The target was KdsD, a bacterial arabinose 5-phosphate isomerase, possibly represented here by a single domain. Its site comprised an exposed strand, a neighbouring helix and the surrounding loops, and the binder was an 80-residue miniprotein.

Target sequence: MLIRSVKNVIAGRAVPAVAPWASIREAAEILEQFDIGALVVIDGSRLVGLLSERDVLRKVVGQGRAPDGAKVAETMTPDPVTVHEDDPLAEAIARMEAGHFRHLPVVDAAGTCTGLLSVRDIPAEYRVMYERFRELRGPSA

Starting binder sequence: MKLIIEYYAKDAESVNVEVSIRLSSGSPAELFQLAPIRDGRVTAEIEVPDGSRIEEVRLTIRYKDGSEETVTVRPRVVSR

Folding the sequences together gives this model.
């Protein structure tokens, strides 16, 4: 088993992004058109948030709000938990498990977003390790 | 549809590819990718939805000496 970094898993992938002032309708269209569950929210060059399908469902649709009138900045998770691109993949997986995150933005040393890690990106050999990790720790505190 | 970006950047340390598109609905979308580099050869393949209009492809190139350059390129478009 090779020891893999986060960078190795996400390399060569394009990451769709959205501005914080965009409408939820525009963001939802991007999510649908790219068949992805989350978008990074970028203001200029800065990562300012993470917007998931769950956010849209719970904070907009489930509250009866019109997607055209709701803004990404109002709906996103601001200042999301991230991982460094050079971190071991095992560390990223542990962080996703501990926080119950399905997505984790990836940054470099300057804090610039370089990618987005999804649970769907976890290689099969790491899934076995992840399941054993959960079994040994028990329910998350 | 697939965009193929190829560029030669001698001594490049990293290349960030930023793609600005319009979806068929007219909505704007941005994508970015840290492109692989091999022997100065930058390659990137970026999938975008069919019917998208490509507005700009921009490379931000950081060289080993710390200098930085931004260039606009034209991708090759391949339909599936």

The binder's third strand paired with target Val15 and Ala17 through backbone hydrogen bonds, while binder Ser25 and Ser27 hydrogen-bonded to Glu29 on the target helix. All structures and binding effects described here were computed, not measured. Each round applied substitutions to the running best binder and was judged against it.

## Round 1: position 29

The first substitution put valine in place of Ala29, which touched target Ile30. Binding was predicted to go up, and valine was kept. It reached target Pro16 and Phe34 as well as Ile30, suggesting that the branched side chain filled this hydrophobic patch better.

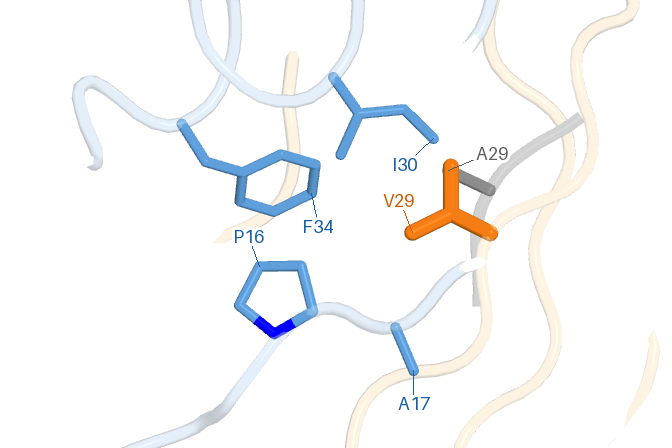
Valine in place of Ala29 near target Pro16, Ile30 and Phe34, with the old side chain gray, the new one orange and target residues blue. Throughout, dashed lines are the polar contacts of just the one model drawn; only those that persist from model to model count as bonds in the text.

## Round 2: positions 27 and 30

Lysine went in place of Ser27, which hydrogen-bonded to target Glu29, and tyrosine in place of Glu30, whose backbone paired with target Ala17. Introducing both sharply decreased predicted affinity, and they were dropped. Lys27 formed a salt bridge with Glu29 and the backbone pairing survived. However, binder Leu23 and Ser25 lost Glu29, and binder Glu13 and Glu68 approached target Asp86 and Asp108, respectively. Repulsion may have contributed, but neither substitution could be singled out.

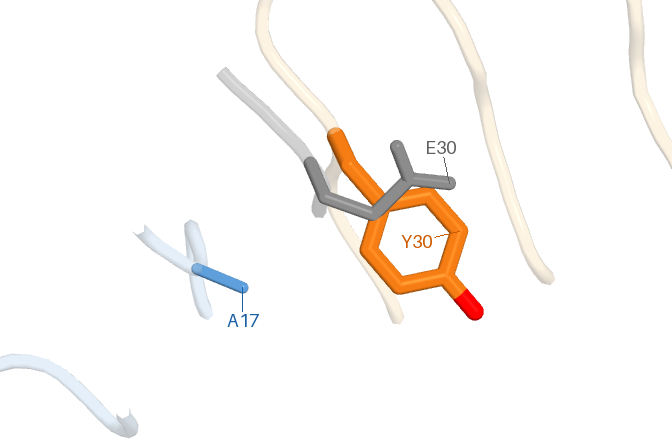
Tyrosine in place of Glu30, with target Ala17.

## Round 3: positions 16 and 32

Phenylalanine went in place of Asn16, which touched target Thr114, and leucine in place of Phe32, which paired with target Val15 and touched Ala17. Modelled engagement improved, and both were carried forward. Phe16 covered target Thr112, Cys113 and Thr114, while Leu32 added side-chain contact with Val15. Better nonpolar packing at either position could explain the gain.

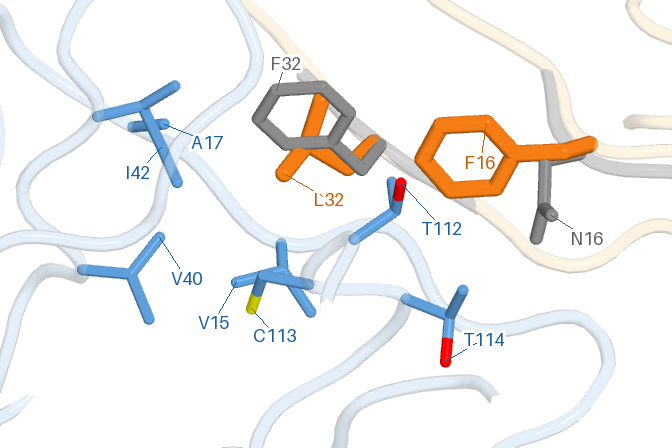
Phenylalanine in place of Asn16 and leucine in place of Phe32, with target Val15, Ala17 and Thr112 to Thr114.

## Round 4: position 49

Arginine went in place of Pro49, a loop residue resting on target Gln33 and Phe34. The computed interaction was essentially unaffected, so proline stayed. Arg49 gained a salt bridge with target Glu32 but left Phe34, and binder Gln33 lost its hydrogen bond to target Gly12. These changes may have cancelled.

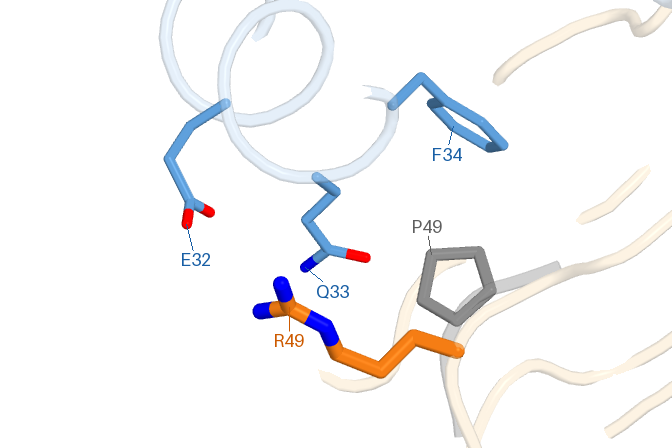
Arginine in place of Pro49, with target Glu32, Gln33 and Phe34.

## Round 5: position 34

Lysine went in place of Leu34, which touched target Lys7 and made a backbone hydrogen bond with target Gly12. Predicted affinity improved on the running best, and lysine was kept. It exchanged those contacts for a salt bridge with target Glu85 and packing against Thr114. A positive charge probably suited this acidic neighbourhood.

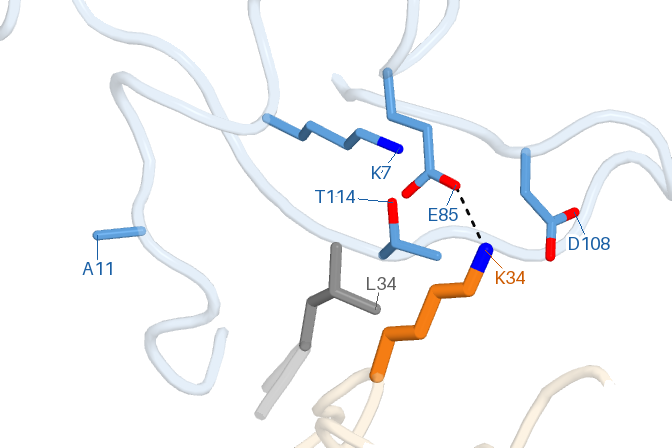
Lysine in place of Leu34, with target Lys7, Glu85, Asp108 and Thr114.

## Round 6: positions 33 and 34

Arginine went in place of both Gln33, which hydrogen-bonded to target Gly12 and touched Ala14, and Lys34, the partner of target Glu85. The pair was predicted to be neutral and was not retained. Arg33 lay along target Gly12, Arg13 and Ala14 without the hydrogen bond, while Arg34 bridged to both Glu85 and Asp108. Lysine may already have supplied the useful charge.

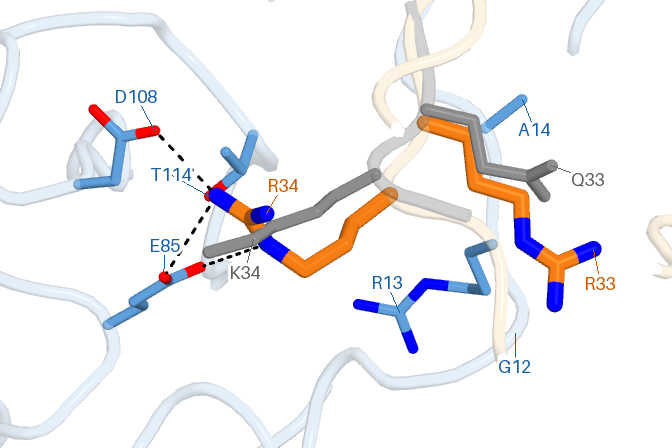
Arginine in place of Gln33 and Lys34, with target Gly12 to Ala14, Glu85 and Asp108.

## Round 7: position 27

Aspartate went in place of Ser27, which touched target Glu26 and hydrogen-bonded to target Glu29. Predicted binding went down, so serine stayed. Asp27 formed a salt bridge with target Arg25 but sat close to both glutamates, whose repulsion probably outweighed it.

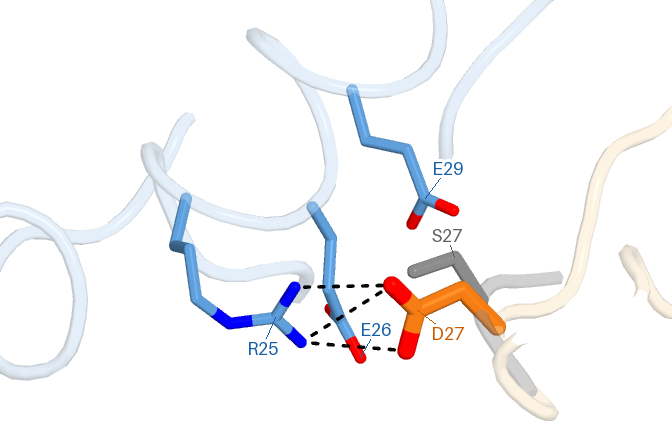
Aspartate in place of Ser27, with target Arg25, Glu26 and Glu29.

## Round 8: positions 32 and 34

Tryptophan went in place of Leu32, which paired with target Val15 and touched Ala17 and Ile42, and arginine in place of Lys34, which contacted target Glu85 and Thr114. Introducing them greatly decreased computed affinity, and both were dropped. Trp32 kept the pairing but left Ala17 and reached target Ser45, while Arg34 retained Glu85. Since arginine had been tolerated in round 6, tryptophan's bulk was the likelier cause.

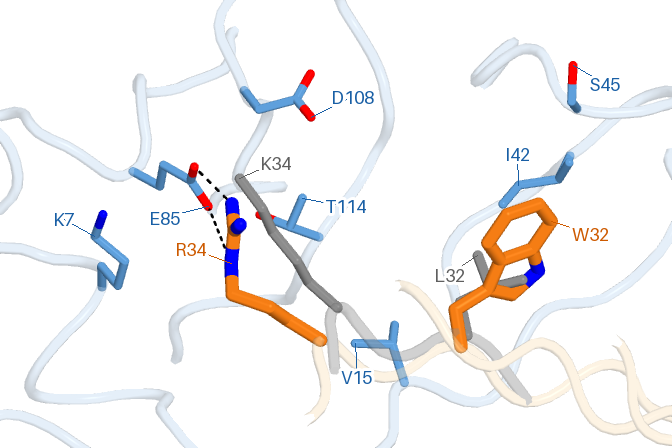
Tryptophan in place of Leu32 and arginine in place of Lys34, with target Val15, Ile42, Ser45 and Glu85.

## Round 9: position 33

Arginine alone went in place of Gln33, which contacted target Gly12 and Ala14. Modelled engagement was comparable to the running best, so glutamine stayed. Arg33 touched both residues without the hydrogen bond to Gly12, suggesting that this bond contributed little.

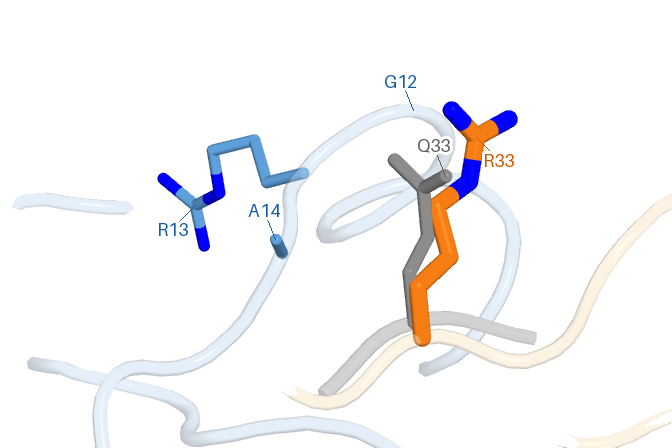
Arginine in place of Gln33, with target Gly12, Arg13 and Ala14.

## Round 10: positions 16 and 23

Serine went in place of Phe16, which rested on target Thr112, and isoleucine in place of Leu23, which touched target Ile30 and Gln33. The predicted interaction was largely unaffected, and neither was kept. Ser16 only grazed Thr112, while Ile23 added target Glu29. Either the effects offset each other or the ring at position 16 mattered little.

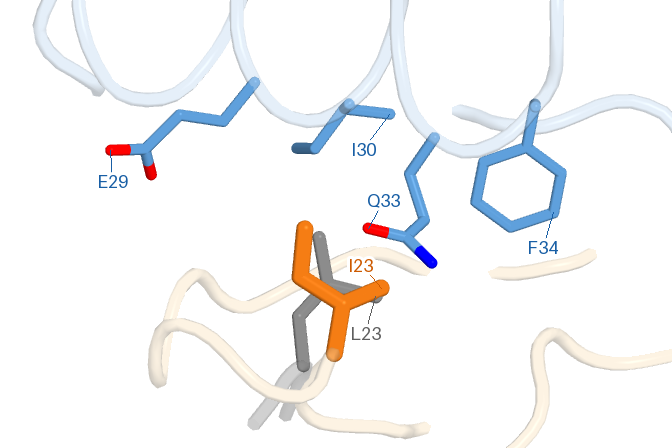
Isoleucine in place of Leu23, with target Glu29, Ile30, Gln33 and Phe34.

## Round 11: positions 30 and 33

Phenylalanine went in place of Glu30, whose only contact was backbone pairing with target Ala17, and methionine in place of Gln33, beside target Gly12 and Ala14. Computed affinity improved, and both were carried forward. Phe30 kept the pairing and spread over target Ala17, Val18, Ala19 and Ile42, probably burying nonpolar surface. Met33 lay against Gly12 and Ala14. Tyrosine's showing in round 2 might therefore have reflected its hydroxyl or the accompanying lysine rather than its ring.

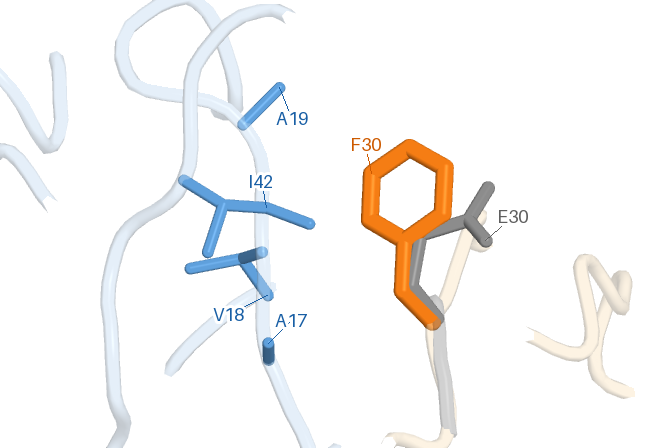
Phenylalanine in place of Glu30, with target Ala17, Val18, Ala19 and Ile42.

## Round 12: positions 16 and 62

Tryptophan went in place of Phe16, which touched target Thr112 and Thr114, and tyrosine in place of Arg62, which bridged to target Asp108 and hydrogen-bonded to Thr112. The pair was predicted to be detrimental and was dropped. Trp16 added target Cys113, but Tyr62 made no lasting contact, and binder Glu18 lost its hydrogen bond to target Ser45. Lost polar contacts or crowding by tryptophan could have been responsible.

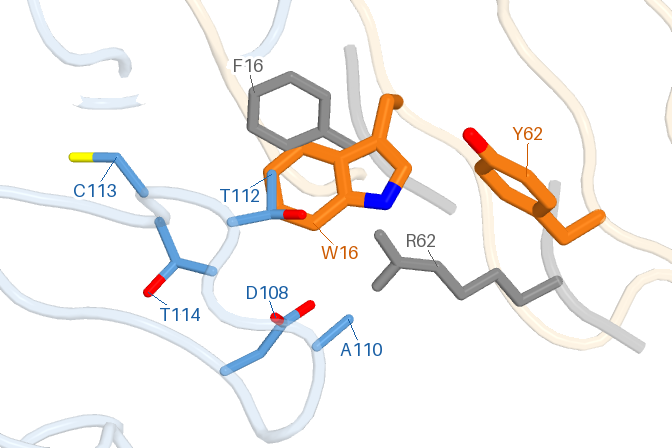
Tryptophan in place of Phe16 and tyrosine in place of Arg62, with target Asp108 and Thr112 to Thr114.

## Round 13: position 46

Tyrosine went in place of Ile46, a fourth-strand residue touching target Ala14. Binding was predicted to go down, so isoleucine stayed. Tyr46 still touched Ala14, and binder Pro49 lost target Gln33. These small differences did not clearly explain the decline.

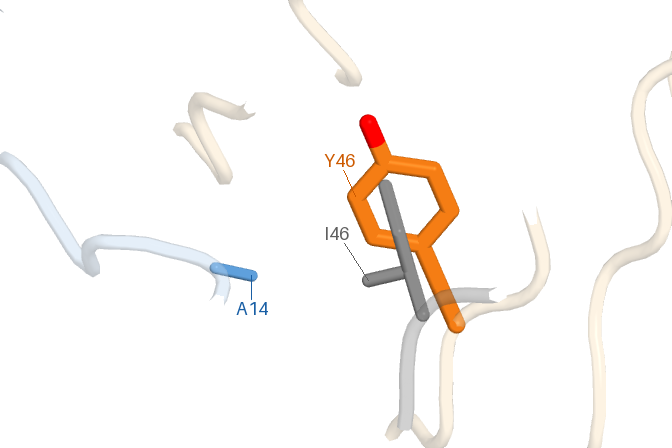
Tyrosine in place of Ile46, with target Ala14.

## Round 14: positions 16 and 18

Tyrosine went in place of Phe16, against target Thr112 and Thr114, and aspartate in place of Glu18, which hydrogen-bonded to target Ser45. Introducing them left predicted affinity about the same, and neither was kept. The shorter Asp18 held no stable contact. Tyr16 hydrogen-bonded to target Asp108, whose salt bridge passed from binder Arg62 to Lys34, so gains and losses plausibly balanced.

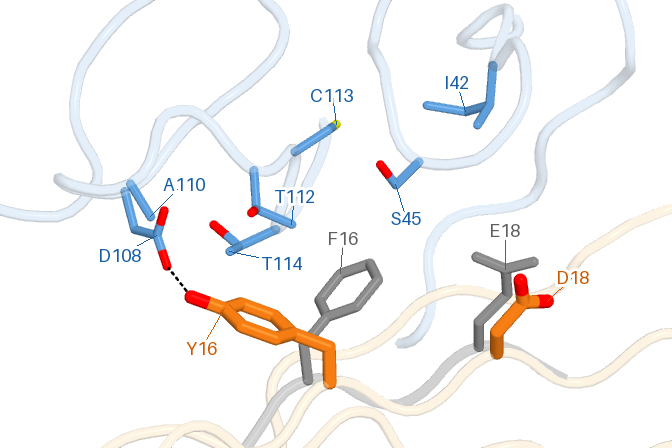
Tyrosine in place of Phe16 and aspartate in place of Glu18, with target Ser45, Asp108, Thr112 and Thr114.

## Round 15: position 33

Glutamine went back in place of Met33, which touched target Gly12 and Ala14. Modelled engagement was comparable, so methionine stayed. Gln33 restored the hydrogen bond to Gly12 without evident benefit, which pointed to Phe30 as the source of the gain in round 11.

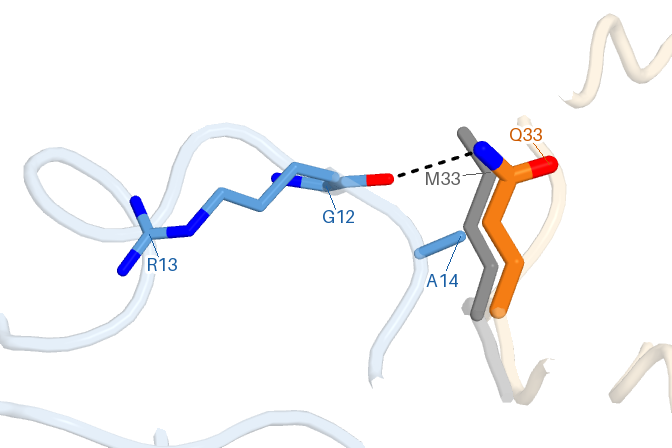
Glutamine in place of Met33, with target Gly12, Arg13 and Ala14.

## Round 16: positions 29 and 32

Proline went in place of Val29, which touched target Ile30 and Phe34, and tyrosine in place of Leu32, which packed against target Val15, Ala17 and Ile42. The predicted interaction was strongly disfavoured, and both were dropped. Pro29 lost Phe34, Tyr32 traded its packing partners for target Cys113, and binder Glu18 and Ser27 lost their hydrogen bonds. Proline may have distorted the strand, or tyrosine may have fitted poorly.

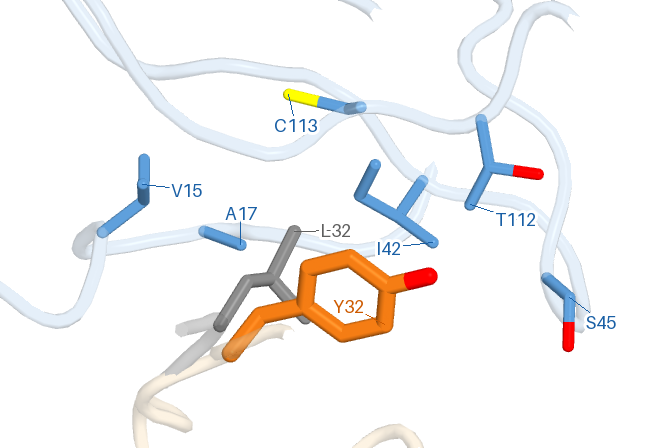
Tyrosine in place of Leu32, with target Val15, Ala17, Ile42 and Cys113.

## What the target wanted

The overall best came from round 11 and carried Phe16, Val29, Phe30, Leu32, Met33 and Lys34. It was predicted to bind far better than the start, with a confidently modelled interface.

Final binder sequence: MKLIIEYYAKDAESVFVEVSIRLSSGSPVFLLMKAPIRDGRVTAEIEVPDGSRIEEVRLTIRYKDGSEETVTVRPRVVSR

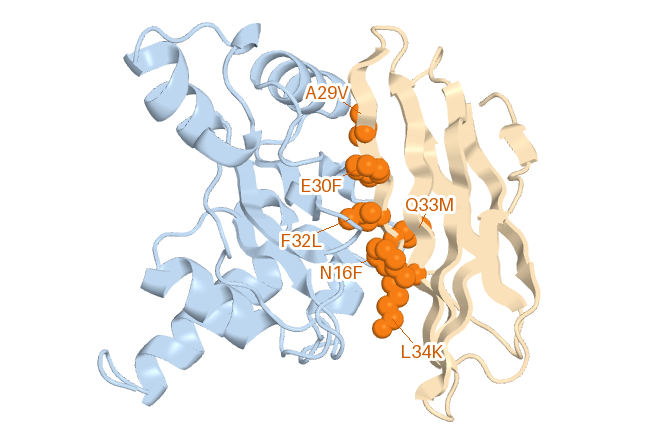
The whole final complex, with the target pale blue, the binder pale orange and side chains that differ from the start as orange spheres.

The predictions favoured a binder strand paired through positions 30 and 32 with target Ala17 and Val15, and lined with nonpolar side chains. That meant valine at 29 and leucine at 31 facing target Phe34, and phenylalanine at 30 and leucine at 32 reaching target Ile42. At the margins, they favoured a positive charge at 34 for target Glu85 and a small, neutral hydrogen-bonding residue at 27 for target Glu29. Binder Arg62, by target Asp108, appeared worth keeping, while positions 16, 33 and 49 tolerated some variety.

The predictions argued against aspartate at 27 and tyrosine at 46. Lysine at 27, proline at 29, tyrosine at 30 or 62, and tryptophan or tyrosine at 32 also warranted caution, although each was tried only alongside another substitution.